# Designing a minibinder for a Shewanella STAS-like protein

The target is a STAS-like domain-containing protein from Shewanella.

Target sequence: METSLISLPREFHTLATRKSGASARNVLLNRLAHQESVILDFEESSVSPSFADELIGLVAKELGFDSFKKRVKLVNVSPSTKSILMHVIKKRVAE

Starting binder: SNKKEFEYEDVKATKKAVKEALKNLKEEIKELKEEGDEDVELDEEEAKKKVKKAFKKKGKSPYDAIAELEDKYDDRLENLGEKKYEEEQLKAQ

Here is the predicted structure of the unmutated complex.
């Protein structure tokens, strides 16, 4: 099995904190250590900027943008969340 | 199910998206007060001013301004999430 799915709103108590974002990041990175790719399912849920930065921004920085795009699949992302995700990715990758 | 493929494109912060993020934070703060955390208060006018200033300043994002506000309450919001999760588990009995 080269791909697994993480349903963010089902698997985390809140999508509104940096602390919860760090927990999700640890789960994602552990999955990526054993699998080629991981699907992150937002289920059209809102995420806070702090959560998005800690989970998505920092993982994109760690893997590099090209590897992030190949290995982390983002699905069911609302337009508002997309705007937040693109910001945190650009910010962290540019560091 | 309807899985939308994510397209990586440059998407600027919009007033609508920023207002939604700030509204969600305000709702979370309201819930903290309702759960008895009475020393928490978000000055809505100051928050709006901080976000508006971020729209005007080069190299600054309104999302980063909101994240700074969120980070002030991070531990309390995390505890709220745990309480809400526990309440949902009890309802599912």
């Amino acid at each position: 099995m080269e791909t697994s799915l993480i349903s963010l709103p089902r698997e985390f108590h809140t999508l509104a904190t940096r602390k919860s974002g760090a927990s999700a990041r640890n789960v994602l990175l552990n999955r990526l250590a054993h699998q080629e790719s991981v699907i992150l399912d937002f289920e059209e849920s809102s995420v806070s900027p702090s959560f998005a930065d800690e989970l998505i921004g920092l993982v994109a920085k760690e893997l590099g943008f090209d590897s992030f795009k190949k290995r982390v699949k983002l699905v069911n992302v609302s337009p508002s969340t997309k705007s937040i995700l693109m910001h945190v990715i650009k910010k962290r990758v540019a560091e | 199910s309807n899985k939308k493929e994510f397209e990586y494109e440059d998407v600027k912060a919009t007033k609508k998206a920023v207002k939604e993020a700030l509204k969600n934070l305000k709702e979370e703060i309201k819930e903290l007060k309702e759960e008895g955390d009475e020393d928490v208060e978000l000055d809505e006018e100051e928050a709006k001013k901080k976000v508006k200033k971020a729209f005007k300043k080069k190299g600054k994002s309104p999302y980063d301004a909101i994240a700074e506000l969120e980070d002030k309450y991070d531990d309390r919001l995390e505890n709220l999430g745990e309480k809400k999760y526990e309440e949902e588990q009890l309802k599912a009995q």

Every structure and binding change here is a computational prediction, not an observation.

## Helix 3 and the N-terminal loop

In helix 3 of the starting binder, our reference, Y63 lies against the target's P49, S83, I84 and H87, hydrogen-bonding to S83. A67 touches target P49 and bonds through its backbone to S50. What is the predicted outcome of Y63F+A67M? No meaningful shift. F63 leaves S83, M67 reaches target D53, and the binder repositions, so gains may offset losses.

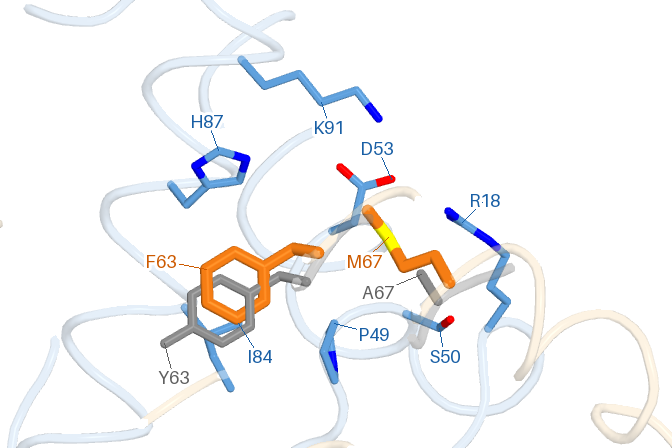
Y63F+A67M near target P49, S50, D53, I84 and H87, with old side chains gray, new ones orange and target residues blue. In every panel, a dashed line is a polar contact in that particular model; the text counts only contacts that most of the models share.

Binder V11 touches target K82, S83 and M86, and S61 touches H87. D74 and E78 hydrogen-bond along the target's T17–S20 stretch. Would V11I+S61L+D74A+E78D tighten or loosen the modelled grip? Loosen it greatly. I11, L61 and D78 keep some contacts, but A74 cannot bond to the backbone of target R18 and K19. That loss is a plausible cause.

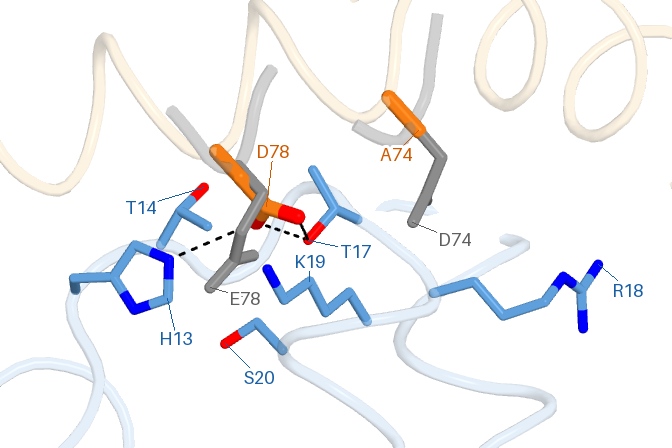
E78D and D74A beside target H13 and T17–S20.

The backbones of binder loop residues E7 and K12 bond to target K82 and S83, respectively. A colleague expects E7Y+K12E to bind more poorly than the reference; does the prediction agree? Yes. Both bonds vanish, Y7 meets target K90, and binder F6 loses contacts. The loop seems to resettle, though neither mutation can be singled out.

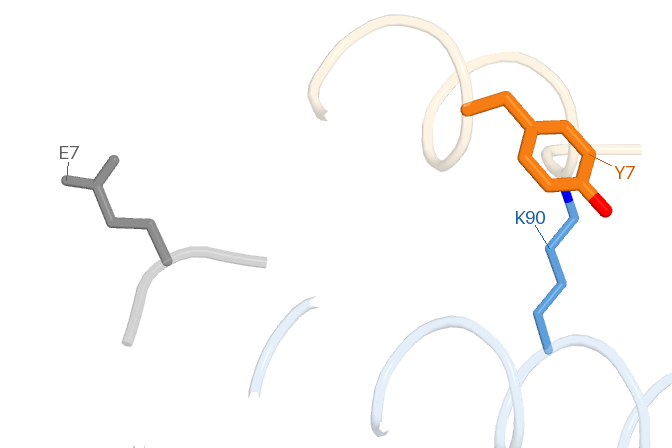
E7Y near target K90, with the old binder laid onto the new pose.

Binder Y8 rests on target F65, F68, K69 and M86. K3 has no lasting partner, L77 grazes target A16 and T17, and E82 touches H13. Does K3E+Y8L+L77F+E82I enhance predicted binding? No, it is essentially unaltered. L8 disengages, E3 finds target F65, and F77 and I82 keep similar contacts. Y8 may matter less than its aromatic surroundings suggest.

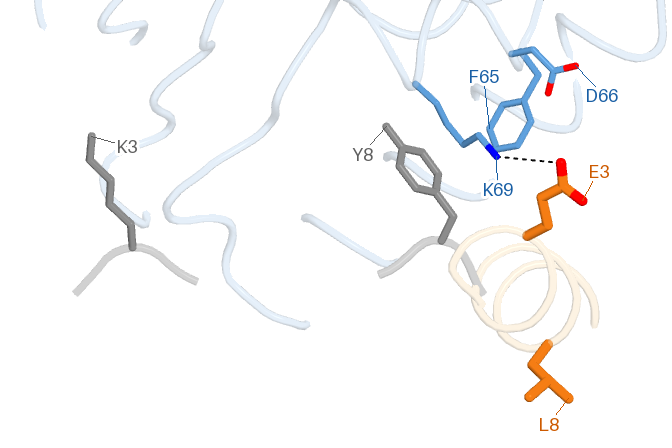
Y8L and K3E near target F65, D66 and K69, with the old binder superimposed on the new pose.

## The face toward target R18, P49 and S50

A21, in binder helix 1, touches target P49, while D71 forms a salt bridge with R18 and a hydrogen bond with S50. Is A21I+D71W predicted to be tighter, looser or the same? Much looser. I21 adds target I84, but W71 holds nothing, and binder A67 and E70 lose contacts around P49 and S50. Crowding and the missing charge could both contribute.

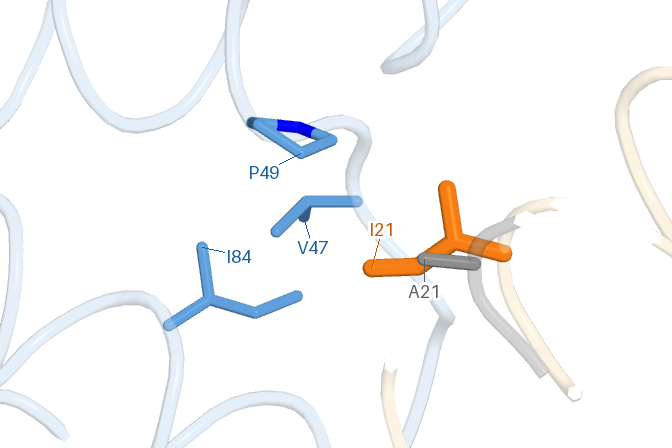
A21I beside target V47, P49 and I84.

Binder E70 hydrogen-bonds to target S48 and S50, and Y8 occupies the patch around target F65. Does computed binding rise after Y8M+E70L? No, it falls sharply, and the candidate has no dependable docked arrangement. Since an earlier candidate tolerates replacing Y8, suspicion falls on E70L: leucine's side chain cannot bond to serine hydroxyls.

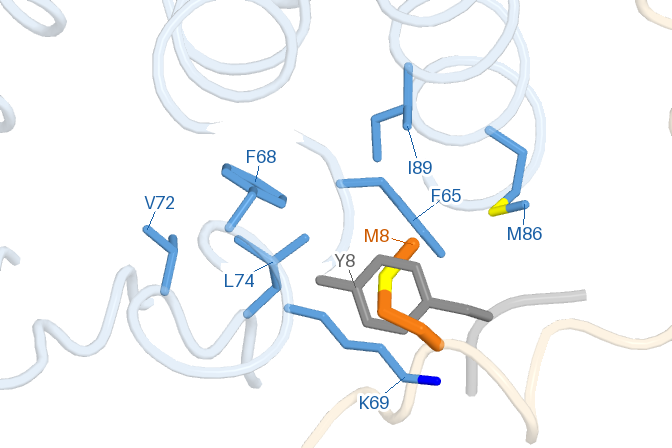
Y8M with target F65, F68, K69, M86 and I89.

Binder Y63 offers its hydroxyl to target S83, and L77 only brushes A16 and T17. What does the model predict for Y63F+L77F? Little change. F63 keeps the packing against target P49, S83, I84 and H87, while F77 merely skims T17. The ring at 63 appears to matter more than the hydroxyl.

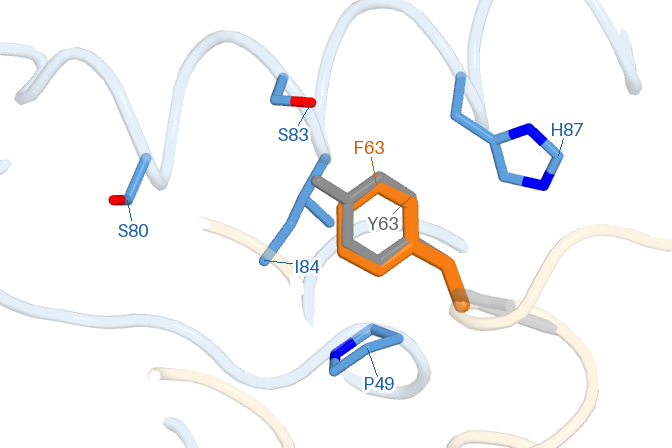
Y63F among target P49, S83, I84 and H87.

Binder E20 hydrogen-bonds to target S80, and D74 to the backbone of R18 and K19. Should we expect E20V+D74W to tighten or loosen the grip? Loosen it considerably. Both new side chains touch the target without those bonds, and binder A21 and A67 leave target P49. Bulk probably cannot substitute for polar bonding here.

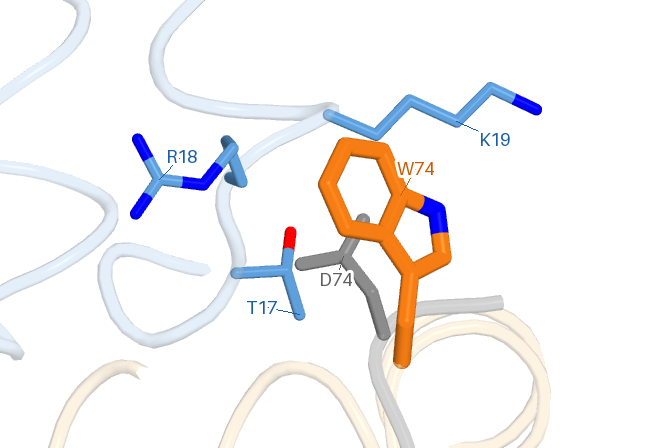
D74W against target T17, R18 and K19.

## The target's T17–S20 stretch and the outer edges

Binder D74 and E78 bond along target T17–S20, V11 touches K82, S83 and M86, and I29 makes no stable contact. Is my colleague's forecast of poorer binding for V11P+I29F+D74N+E78D borne out? No, predicted binding is comparable. P11 touches target M86 and K90, F29 stays clear, and D78 bonds to H13 and T17. Unlike alanine or tryptophan, N74 preserves the bonds to the R18 and K19 backbone, suggesting that this position needs hydrogen bonding more than charge.

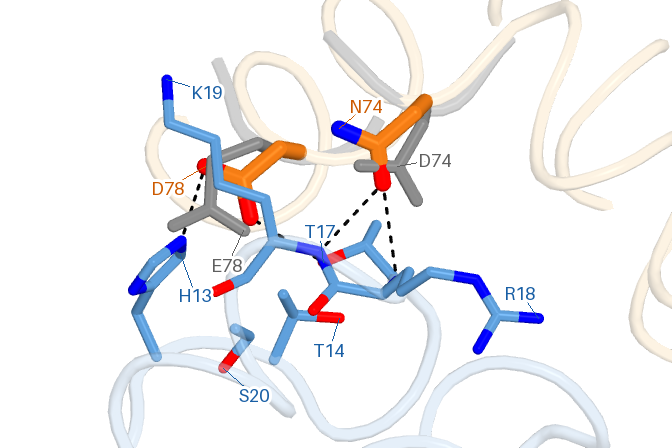
E78D and D74N beside target H13 and T17–S20.

Binder K3 has no regular partner, and the K12 backbone bonds to target S83. Is modelled binding enhanced by K3Y+K12Y? No, it hardly changes. Y3 settles against target L5, I39 and V75, and binder F6 gains a backbone bond with L74. However, Y12 loses its bond and binder A21 leaves target P49, so the changes may cancel.

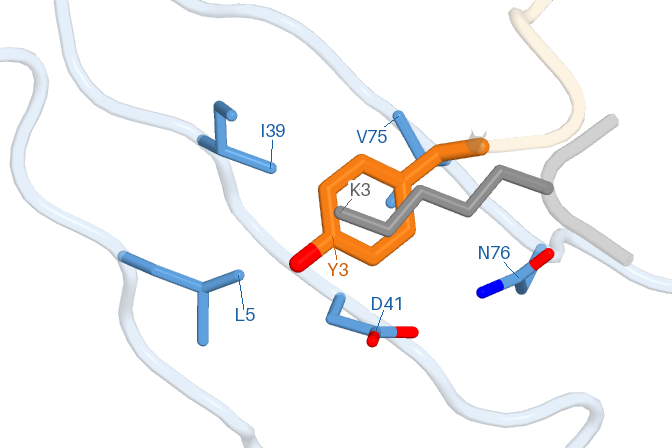
K3Y near target L5, I39 and V75.

Binder F6 nestles among target L74, V77, K82, L85 and M86. A21 touches P49, D71 bonds to R18 and S50, and Y85 touches H13. What is the computed verdict on F6Q+A21M+D71E+Y85R? Looser. Q6 disengages and the binder moves, although E71 and R85 retain their partners and M21 adds target I84. Bulk at 21 is again a suspect, as is a polar residue facing a greasy patch.

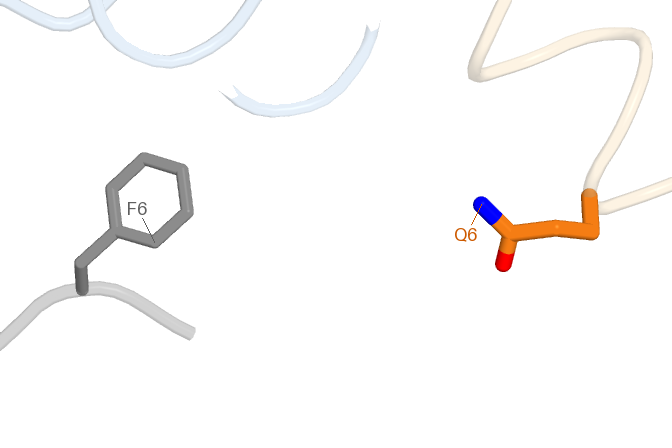
F6Q, with the old binder laid onto the new pose and no target residue close enough to draw.

Binder E9 and D64 form salt bridges with target K82 and K91, respectively, and D64 also bonds to H87. A21 touches P49, and E78 bonds to T17 and S20. Does predicted binding rise with E9M+A21K+D64S+E78F? No, it drops steeply, leaving no reliable placement of the binder. Removing three acids and adding a lysine plausibly suits this basic surface poorly.

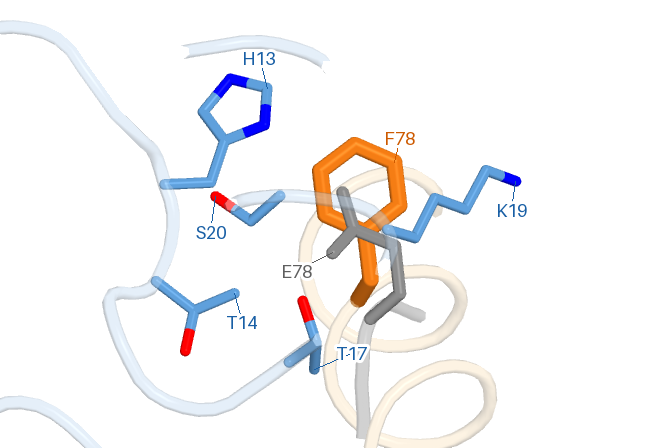
E78F near target T17, K19 and S20, with the candidate laid onto the earlier pose.

Binder Y63 sits between target P49 and H87, bonding to S83, while E78 bonds to T17 and the S20 backbone. What outcome is predicted for Y63F+E78Q? An improvement, and this candidate becomes the reference. F63 keeps its packing, Q78 keeps both bonds, and binder E82 gains a bond to target H13, even as F6 loses contacts. Earlier candidates with Y63F are neutral, which hints at the amide at 78 without isolating it.

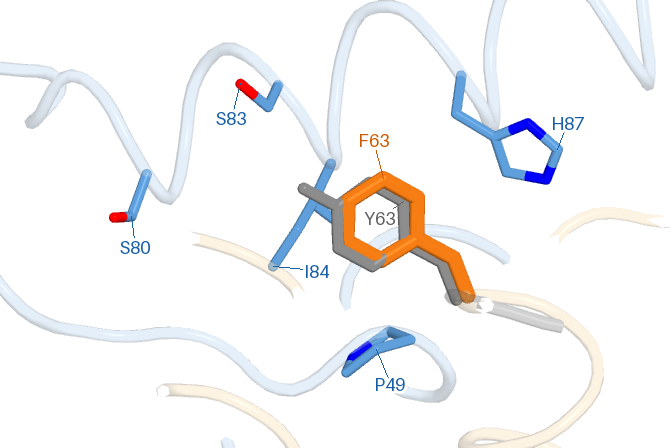
Y63F beside target P49, S80, S83, I84 and H87.

## Around target P49 and H13

Binder A13 grazes target S83, and I66 leans on P49. Would A13N+I66F tighten or loosen the predicted hold? Loosen it markedly. Both keep their partners, but the binder shifts: A67 leaves target P49, E70 stops packing against S50, and E82 loses its bond to H13. The larger ring may disturb the fit around the proline.

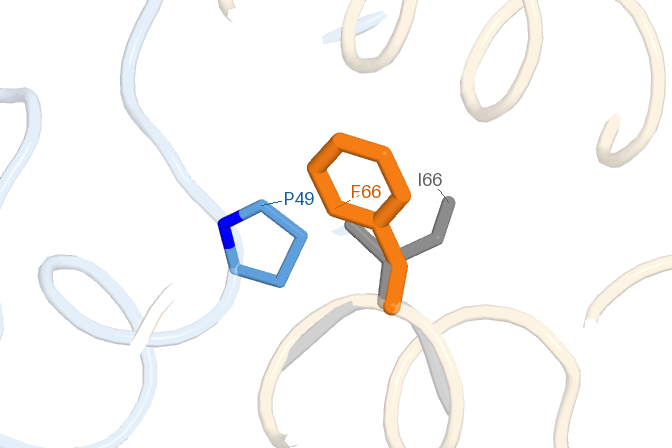
I66F against target P49.

Binder A21 touches target P49, Q78 bonds to T17 and S20, and E82 and Y85 both meet H13. My colleague expects A21V+Q78E+E82N+Y85I to bind more poorly; is that the prediction? It is. V21 adds target I84 and I85 stays on H13. E78 trades its S20 bond for one to H13, which N82 now only brushes. Enlarging 21 or undoing the amide could be responsible.

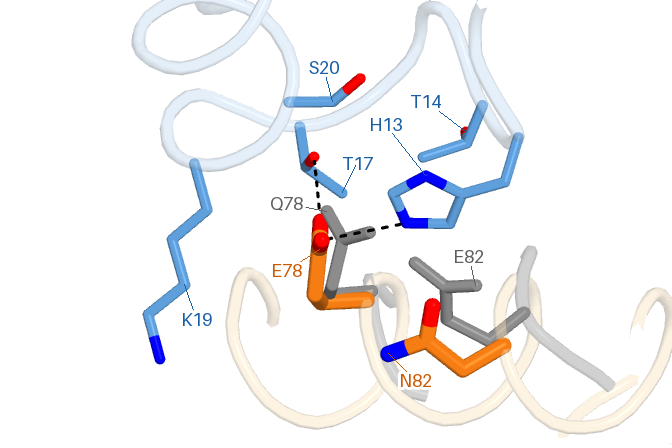
Q78E and E82N near target H13, T17, K19 and S20.

Binder A21, F63 and I66 surround target P49, and D75 forms a salt bridge with K19. Does A21D+F63I+I66L+D75W enhance computed binding? No, it is greatly diminished. The first three still touch P49, but I63 loses target S83, W75 finds no partner, and the binder changes position. A charge beside the proline, reshaped packing and a lost salt bridge are all possible costs.

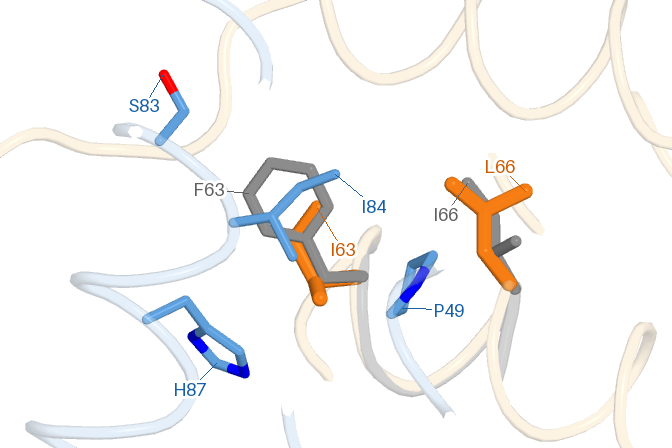
F63I and I66L near target P49, S83, I84 and H87.

Binder E27 and L42 have no consistent target contact, L77 skims target A16 and T17, and G81 skims H13 and T14. Is the predicted verdict on E27D+L42F+L77I+G81A tighter, looser or the same? Tighter, making this the new reference. I77 now rests on T17 and A81 on H13 and T14, while D27 and F42 stay off the target. Binder F6 regains contacts, though A67 and D71 lose their bonds to target S50. Modest nonpolar groups may fill gaps, and alanine favors a helix more than glycine does, but no mutation is tested alone.

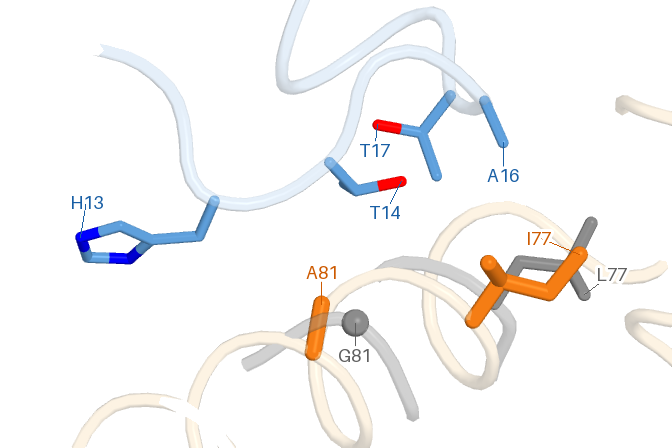
G81A and L77I beside target H13, T14, A16 and T17.

Binder F6 holds the patch around target L74, Y8 touches F65, K69 and M86, K12 bonds to S83, and E82 to H13. Does modelled binding rise after F6Y+Y8I+K12E+E82F? No, it stays flat. Y6, I8 and E12 all disengage, binder E7 and E9 release target K82, and F82 only grazes H13. The contacts do not explain this tolerance; perhaps the helices carry most of the interface.

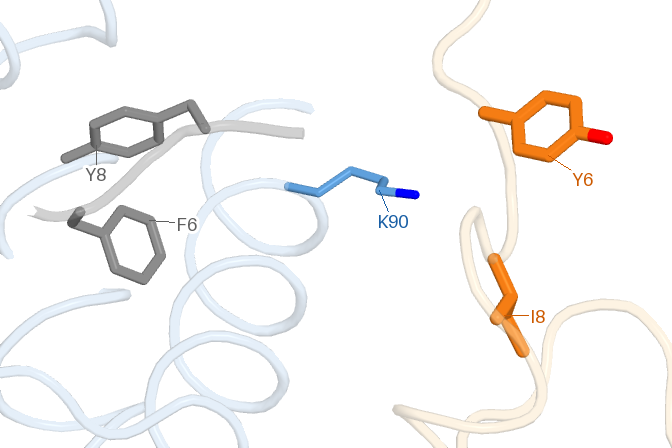
F6Y and Y8I near target K90, with the old binder overlaid on the new pose.

Binder A67 now only brushes target R18, P49 and S50, and I77 rests on T17. What is the expected outcome of A67G+I77R? No appreciable shift, so the reference stands. G67 stays marginal, and R77 keeps T17 while bonding to the target's A16 backbone. Binder Q78 loses its bond to target S20, possibly offsetting that gain.

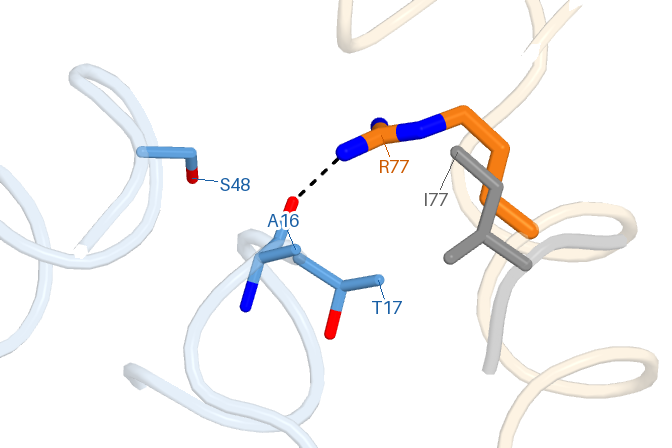
I77R near target A16, T17 and S48.

## What the target wants

The best design carries Y63F+E78Q and E27D+L42F+L77I+G81A, and is predicted to bind far better than the start.

Its sequence: SNKKEFEYEDVKATKKAVKEALKNLKDEIKELKEEGDEDVEFDEEEAKKKVKKAFKKKGKSPFDAIAELEDKYDDRIQNLAEKKYEEEQLKAQ

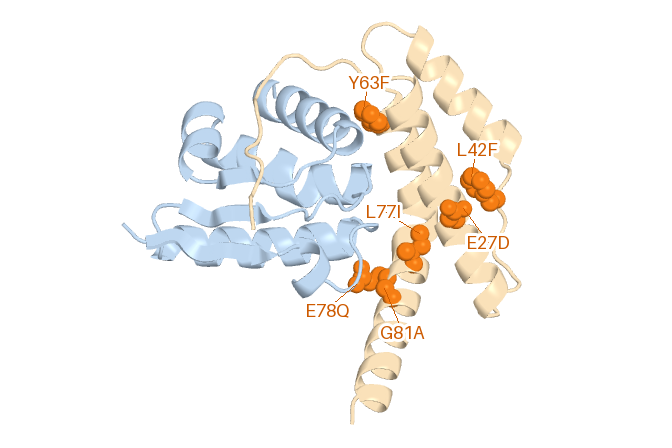
The final complex, with the target pale blue, the binder pale orange and the changed side chains as orange spheres.

Because mutations come in groups, each position's role is an inference. The predictions favor a polar track along binder helix 3: glutamate at 70 for target S50, acids at 64, 71 and 75 for K91, R18 and K19, and aspartate or asparagine at 74 for the R18 and K19 backbone. Farther along, they favor glutamine at 78, with isoleucine at 77 and alanine at 81 against target T17, H13 and T14.

Around target P49, they favor a compact nonpolar fit: alanine at binder 21, an aromatic ring at 63 and isoleucine at 66. The binder's N-terminal loop, including F6 and Y8, touches the target extensively but appears more negotiable.

The predictions argue against enlarging 21, reshaping 66, or replacing the polar track with hydrophobic side chains. Every candidate that replaces A21 is predicted to bind worse, even when it gains a contact with target I84.